The starting design was an 81-residue minibinder directed at TdcF, a YjgF-family protein from Pyrenophora tritici-repentis.

Target sequence: MAHLPYCSYPGFGETKREEQWYNQAVHVGDYIEIASQGGWDPETSKIPIDLNEEIDQAFAKVDYTLKHAGGNGWSPVYKIILYLTAVGELSVVAVIRNLKMWLPDHRPILTCIAVNQLGLPGCE

Starting binder sequence: SEEELSEEELEEFAEEYRRLLEENRPVDAAILFRQYFYERGLDASLLKQALKKFAEEDGVDADEVIKLAFNRLSLVVRARR

Folding the sequences together gives this model.
Amino acid sequence: MAHLPYCSYPGFGETKREEQWYNQAVHVGDYIEIASQGGWDPETSKIPIDLNEEIDQAFAKVDYTLKHAGGNGWSPVYKIILYLTAVGELSVVAVIRNLKMWLPDHRPILTCIAVNQLGLPGCE
Amino acid sequence: SEEELSEEELEEFAEEYRRLLEENRPVDAAILFRQYFYERGLDASLLKQALKKFAEEDGVDADEVIKLAFNRLSLVVRARR
């Protein structure tokens, strides 16, 4: 019996499905949910030194993951959970800039959680 | 405690890690560290301890290297189709 329609994009996504036993996206009824997306480069595993670039890249990867799963990217996103290791002016400004750019026509609900540490590149 | 690593493997890692730091490539050094130790199943606590030890031995700010080795944000979303 099939559980749900899971998707994993080529490269990192397929590798994680095979080696770490999880997928990147799933369709649940009328909704798409995705595994968390960090700001690391999926081909090189590098995290940008500049925090703005890390944040920009994470937002772009969300768009890619949703579109790969057959969705419409950011535009129908209504709920966000944001994890940060440092909640400060730089991170807040960059997050708001990206929210305005990716979501010009609506304002989703958002939960922001400060954590002591997140995973390494490729481990979320 | 730590997983056992061969002396040769640790020396190879230490040499490449120092080279990257000397070239002012701390992000690449952190990635090398992740690949070398994480793939061997060391937990995050051991990785932090090892990274601090190498950073202190080379005279590098351990907190800066650790900060660059780990993600600073993560996003989870839910969307309508």

The binder was largely helical but ended in a strand, residues 74 to 80, which formed backbone hydrogen bonds with the target on both sides. Binder L75 and V77 faced hydrophobic target residues, and the second helix touched target I49, L120 and P121. All structures and binding effects described here were computed, not measured.

Each candidate was made from the running best and compared with it. Swaps always refer to the binder, and the residues they touched belong to the target.

## Candidate 1

In S74Y+V77F, the outgoing serine had hydrogen-bonded to target S36, and the valine had lain among target I34, V62, W74, V77 and I80. This form of the binder was predicted to grip less tightly. No reliable pose emerged, perhaps because one or both aromatic rings crowded the strand's site.

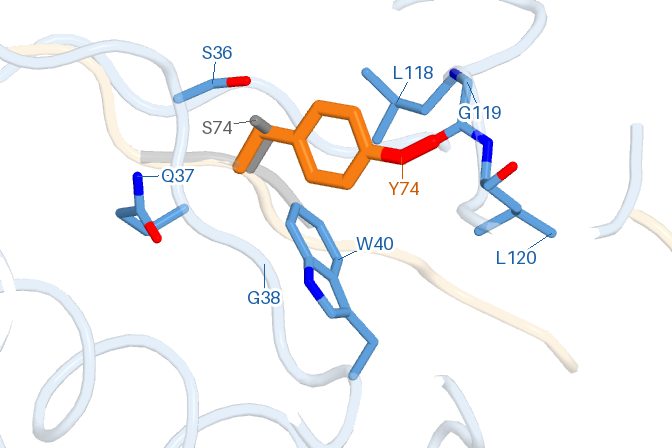
S74Y near target S36, W40 and L118, with the old side chain gray, the new one orange and target residues blue. Dashes in these pictures mark polar contacts in a single prediction; only those that persist from model to model count as bonds in the text.

## Candidate 2

Y38F+L73P replaced a tyrosine touching target L120 and a leucine against target E54, I55, A58 and L84. The pair was predicted to benefit binding and became the running best. The binder shifted: F38 met target I49 and D50, P73 retained E54 and I55, binder V27 reached target A86 and V87, and binder R25 formed a salt bridge with target E89. Proline may have stiffened the approach to the strand, though neither swap was isolated.

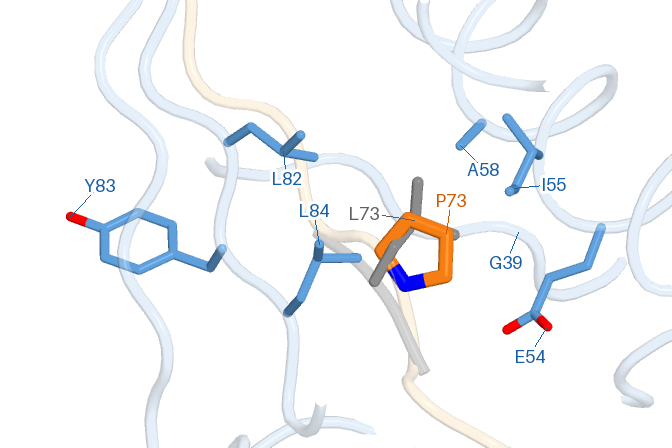
L73P beside target E54, I55, A58 and L84.

## Candidate 3

F70L+S74N changed a phenylalanine that grazed target I47, P48, I49 and T85, and the serine bonded to target S36. With these in place, predicted binding fell sharply. The complex could not be placed with confidence, leaving either swap a possible cause.

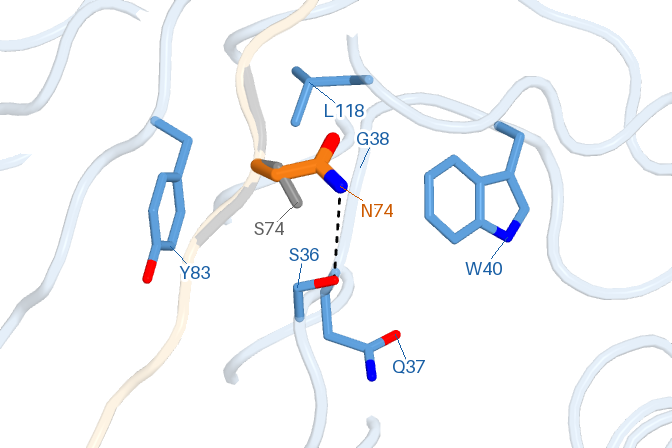
S74N near target S36, Y83 and L118.

## Candidate 4

D28K+A79I altered an aspartate bonded to the backbone of target E89 and L90, and an alanine against target L66, P76 and V77. The modelled grip was far weaker, with no dependable pose. Although lysine removed a like-charge pairing with E89, it could not accept backbone hydrogen bonds, and isoleucine may have overfilled the alanine's space.

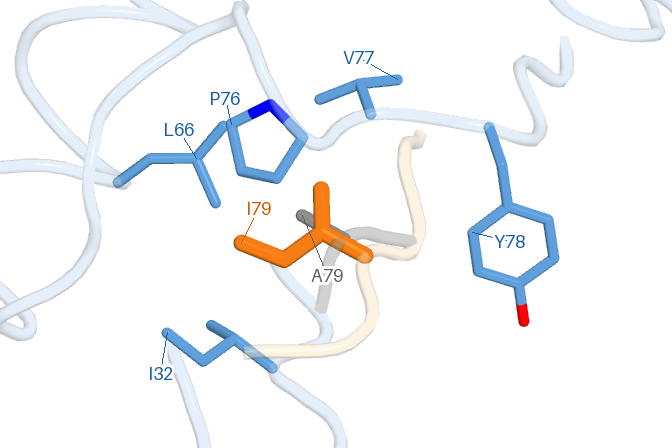
A79I among target I32, L66, P76 and V77.

## Candidate 5

D28E+F38Y+L75E lengthened that aspartate, restored a hydroxyl beside target I49 and D50, and replaced the leucine contacting target A58, F59, V62 and L82. The combination was predicted to be severely detrimental, and its placement was uncertain. Burying a charge in the leucine's hydrophobic pocket was the likeliest cost.

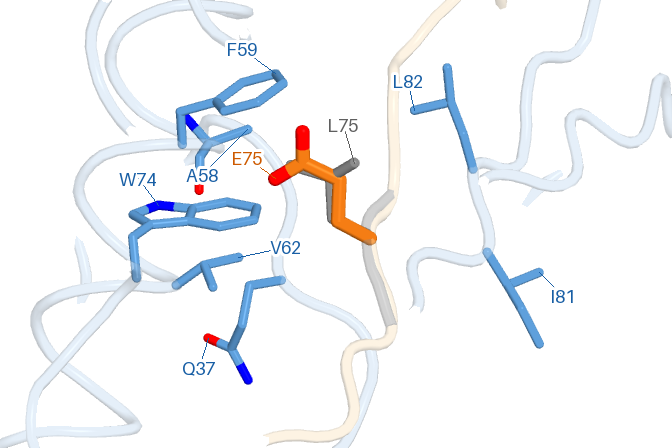
L75E among target A58, F59, V62 and L82.

## Candidate 6

S74V+V76E exchanged the serine bonded to target S36 and a valine resting on target S36 and Y83. Computed binding rose, and both swaps were carried forward. V74 touched target S36, Q37, G38, W40, Y83 and L118, while E76 packed against I81 and hydrogen-bonded to Y83. Valine's fuller packing and preference for strands, the new hydrogen bond, or both could have helped.

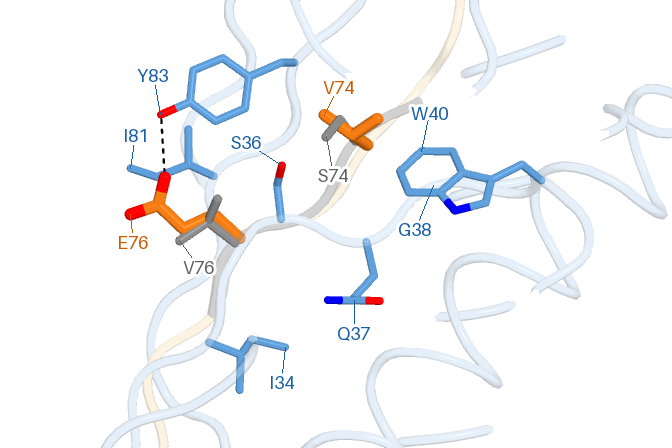
S74V+V76E near target S36, W40, I81 and Y83.

## Candidate 7

Q35H+L75T replaced a glutamine bonded to target D50 and the backbone of L51, along with the leucine in the pocket by target F59. This form was expected to hold the target far less tightly and gave no convincing pose. Threonine probably underfilled the pocket, and histidine may have missed the glutamine's bonds.

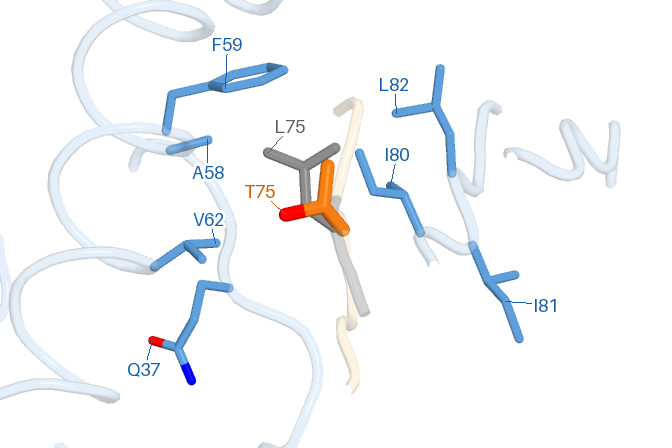
L75T beside target A58, F59, V62 and L82.

## Candidate 8

In L42Q+K67R+R80Y, the original residues had brushed target I49, brushed T85 and packed against Y31, respectively. The set was predicted to be strongly detrimental. Y80 added target Y78 and R67 reached V87, but Q42 had no steady partner. The binder also moved, losing its links to target A86, V87 and E89, which may have outweighed the local gains.

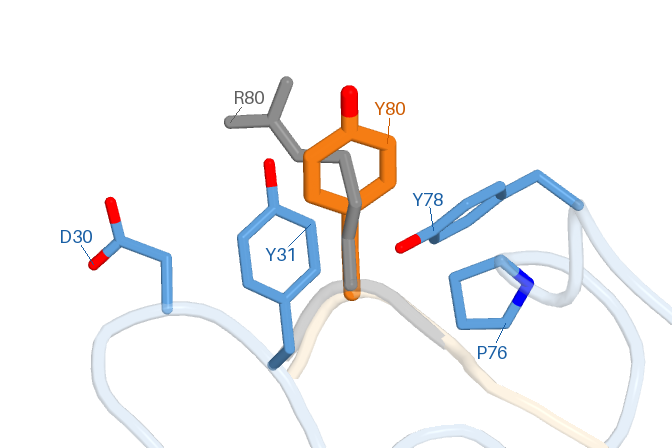
R80Y near target Y31, P76 and Y78.

## Candidate 9

V27Y+Q35T changed the valine lying on target A86, V87 and G88, and the glutamine bonded to target D50 and L51. Predicted binding dropped steeply, and no pose was trustworthy. Tyrosine may have been too large against that loop, or threonine too short to preserve the hydrogen bonds.

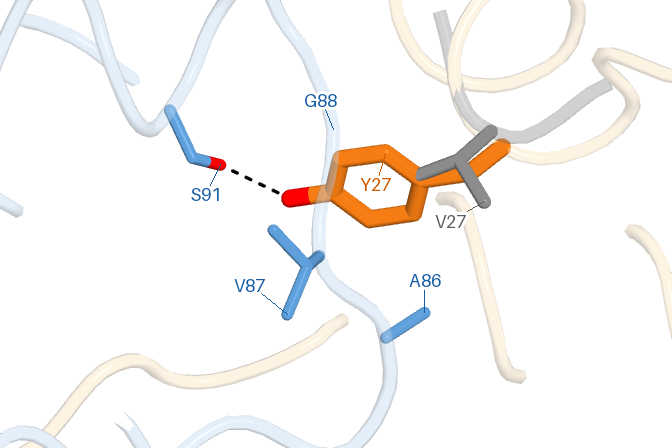
V27Y beside target A86, V87 and G88.

## Candidate 10

R25S+V74A removed the arginine paired with target E89 and trimmed the valine near target W40 and Y83. The modelled grip was about as tight as before, and the running best stood. S25 had no steady contact, and A74 kept only its backbone bond to Y83. New contacts, from binder L32 to target L90 and binder N71 to target T85, may have compensated.

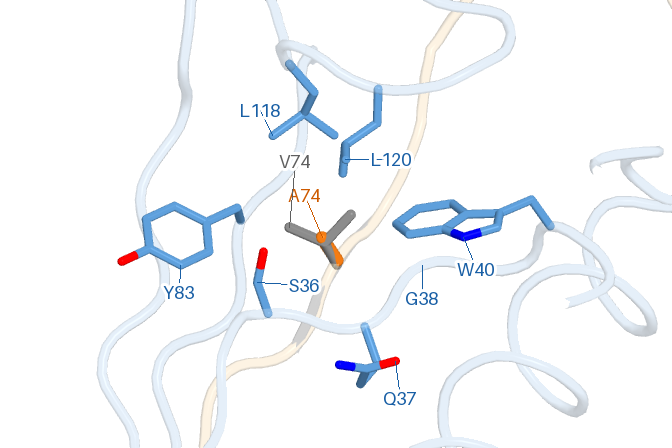
V74A near target S36, W40, Y83 and L118.

## Candidate 11

I31L+F38Y+A62V involved an isoleucine on target L51 and L90, the phenylalanine on target I49 and D50, and an alanine without a steady partner. The trio was predicted to be beneficial and was adopted. L31 additionally reached target G88, Y38 kept the same neighbours, and V62 made no lasting contact. Binder F70 also settled on target I49. Better seating of the helix was plausible, but no single swap could be credited.

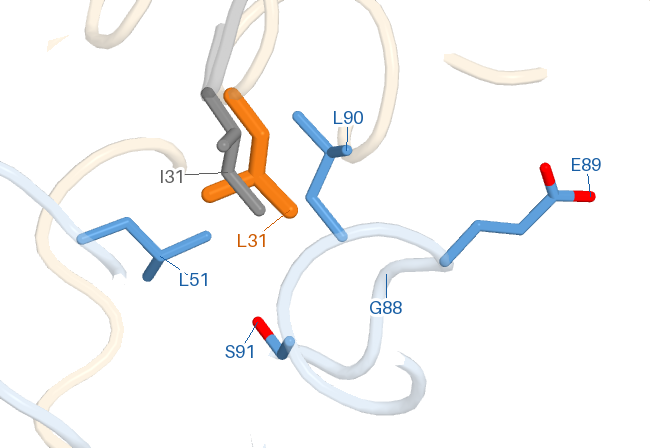
I31L near target L51, G88 and L90.

## Candidate 12

L31T+P73L replaced that new leucine and the proline against target E54, I55 and L84. Computed binding declined greatly. T31 lost steady contact, L73 touched target I55, L82 and L84, and the binder shifted off target A86, V87 and E89 toward Q117 and L120. This resembled the starting pose, suggesting that proline, a sizeable hydrophobic residue at 31, or both held the helix in place.

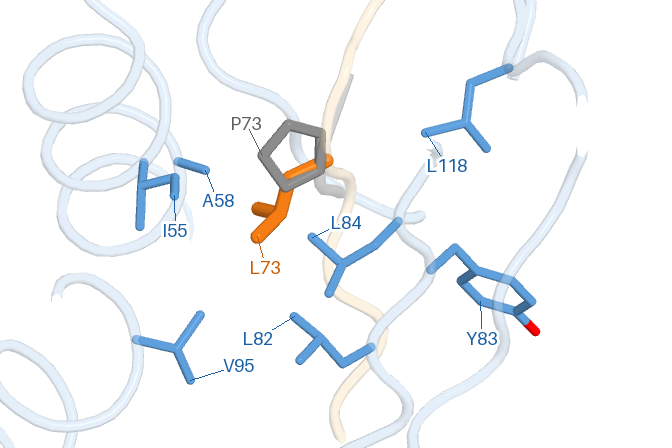
P73L among target I55, L82 and L84.

## Candidate 13

Y38F+A44R+F70L changed three residues near target I49: the tyrosine also touched D50, the alanine only grazed I49, and the phenylalanine packed against it. This form was predicted to grip much less tightly. F38 kept only I49, R44 found no steady partner, and L70 merely brushed target T85. Since F38 had been tolerated earlier, suspicion fell more on the other two swaps.

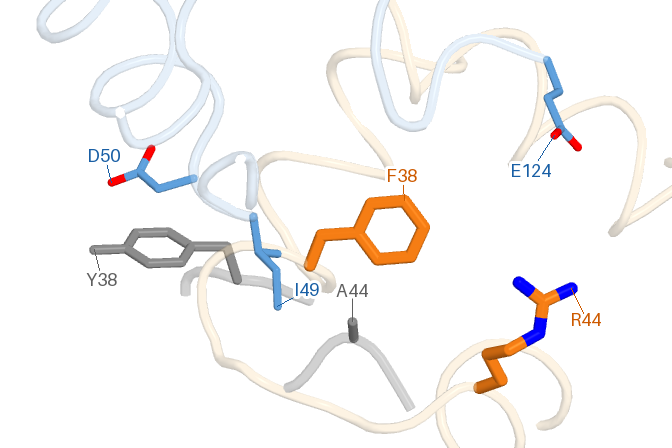
Y38F+A44R near target I49 and D50.

## Candidate 14

P73A+R78K+A79W altered the proline by target I55, an arginine salt-bridged to target E33, and the alanine against target L66 and P76. The swaps were predicted to be highly detrimental, and no credible pose remained. Tryptophan, like isoleucine earlier, may have been too bulky at 79, although neither was tested alone.

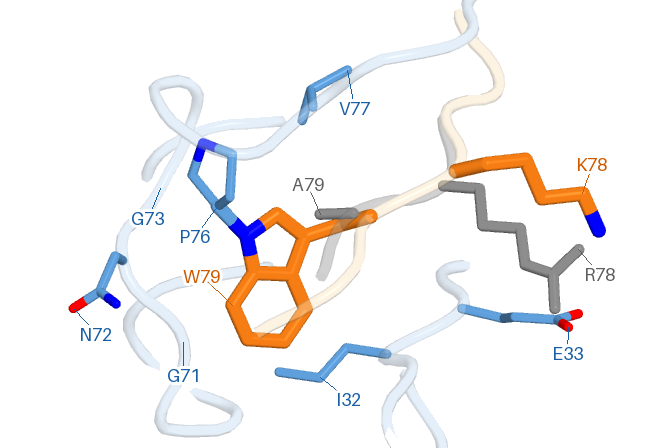
R78K+A79W near target I32, E33, P76 and V77.

## Candidate 15

D43I+V74D+R78F replaced an aspartate skimming target I49, the valine by target W40 and Y83, and the arginine paired with target E33. Expected binding fell heavily, with the pose unresolved. Placing a charge in the valine's largely nonpolar surroundings and removing the salt bridge were both plausible penalties.

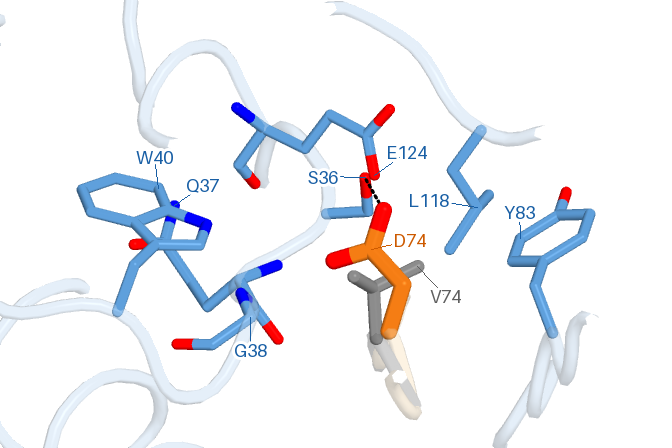
V74D near target S36, W40, Y83 and L118.

## Candidate 16

F70L+E76R exchanged the phenylalanine on target I49 and the glutamate bonded to target Y83. The modelled hold was far looser, without a confident placement. Arginine may have disrupted the bond to Y83, but F70L had now accompanied a large predicted loss in every candidate containing it.

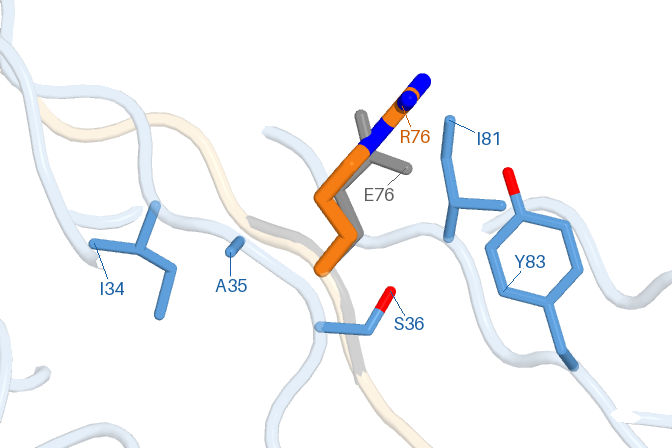
E76R beside target S36, I81 and Y83.

## Candidate 17

E4K+V74A reversed a charge with no steady target contact and again shortened the valine by target W40 and Y83. The pair was predicted to be very detrimental. K4 stayed unengaged, A74 retained only target L118 and the backbone bond to Y83, and binder R72 lost target L118 and L120. Reduced packing may have mattered, but V74A had appeared in a neutral pair, and the contacts did not fully explain the difference.

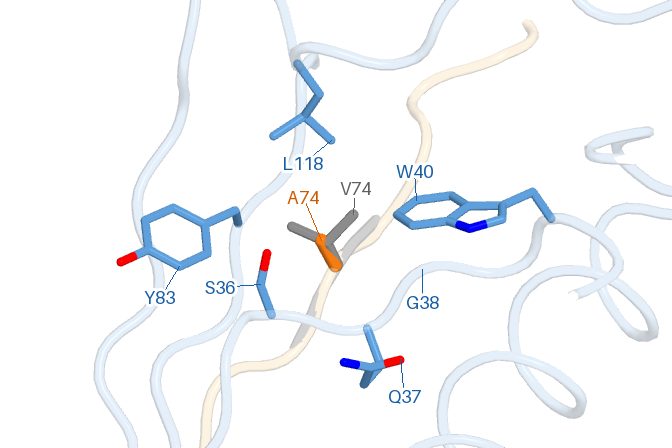
V74A beside target S36, W40, Y83 and L118.

## Candidate 18

F37M+R80K replaced a phenylalanine lacking steady target contact and the arginine against target Y31. Predicted binding rose, making this the running best. M37 grazed target I49, and K80 preserved both the Y31 contact and the backbone bond to target P76. Binder F70 gained target I47, while binder R81 lost its salt bridge to target D30. These small changes offered no clear explanation.

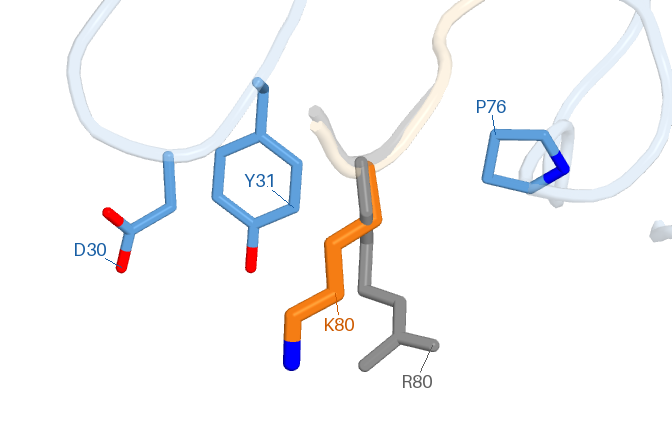
R80K near target D30, Y31 and P76.

## Candidate 19

N24Y+K80R changed an asparagine with no steady partner and the lysine on target Y31. This form was predicted to grip far less tightly. R80 matched the lysine's contacts, while Y24 packed on target I49 and made a backbone bond with I47. Binder R25 and V27 lost target E89, A86 and V87, so the tyrosine may have drawn this region away from that loop.

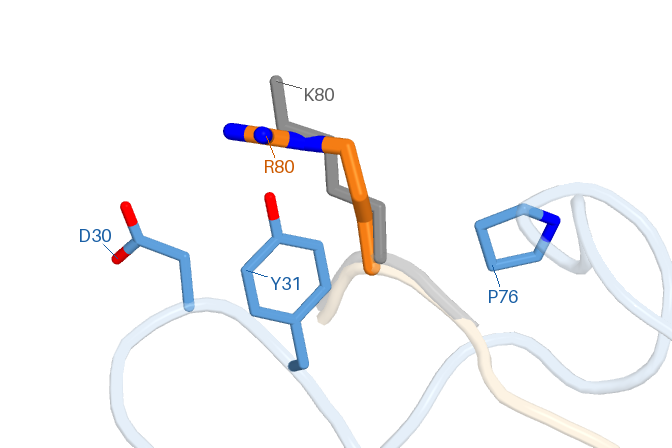
K80R beside target D30, Y31 and P76.

## The final design and what the predictions favor

Candidate 18 was the overall best, with a confidently modelled interface and far stronger predicted binding than the start. It carried I31L+F37M+A62V+L73P+S74V+V76E+R80K, position 38 having returned to tyrosine.

Final binder sequence: SEEELSEEELEEFAEEYRRLLEENRPVDAALLFRQYMYERGLDASLLKQALKKFAEEDGVDVDEVIKLAFNRPVLEVRAKR

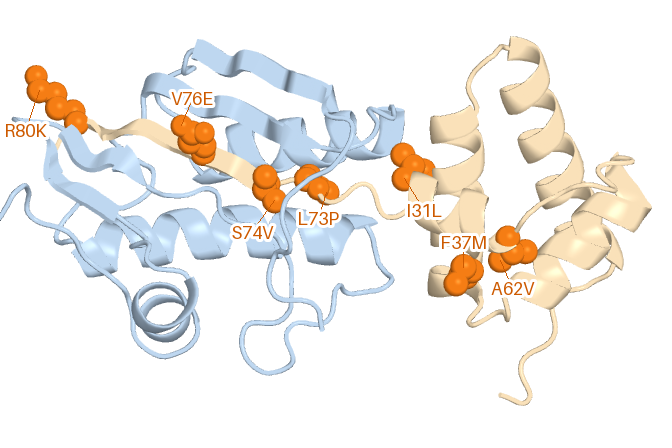
The final complex, with the target pale blue, the binder pale orange and side chains differing from the start shown as orange spheres.

Because swaps came in groups, individual preferences remained inferences. The predictions favored a binder strand paired with the target backbone on both sides and entered through proline at 73. Along it, they favored valine at 74, hydrophobic L75 and V77 in the pockets around target V62, glutamate at 76 for target Y83, arginine at 78 for target E33, and a small residue at 79. Lysine at 80 accompanied the best result.

Beside the strand, they favored a helix seated against the target loop from A86 to L90, using compact V27 and hydrophobic L31, with Q35 bonding to target D50 and aromatic residues at 38 and 70 against target I49. They argued against a polar residue at 75, aspartate at 74, added bulk at 27, 77 or 79, leucine at 70, and new contacts gained at the expense of the helix's hold on that loop.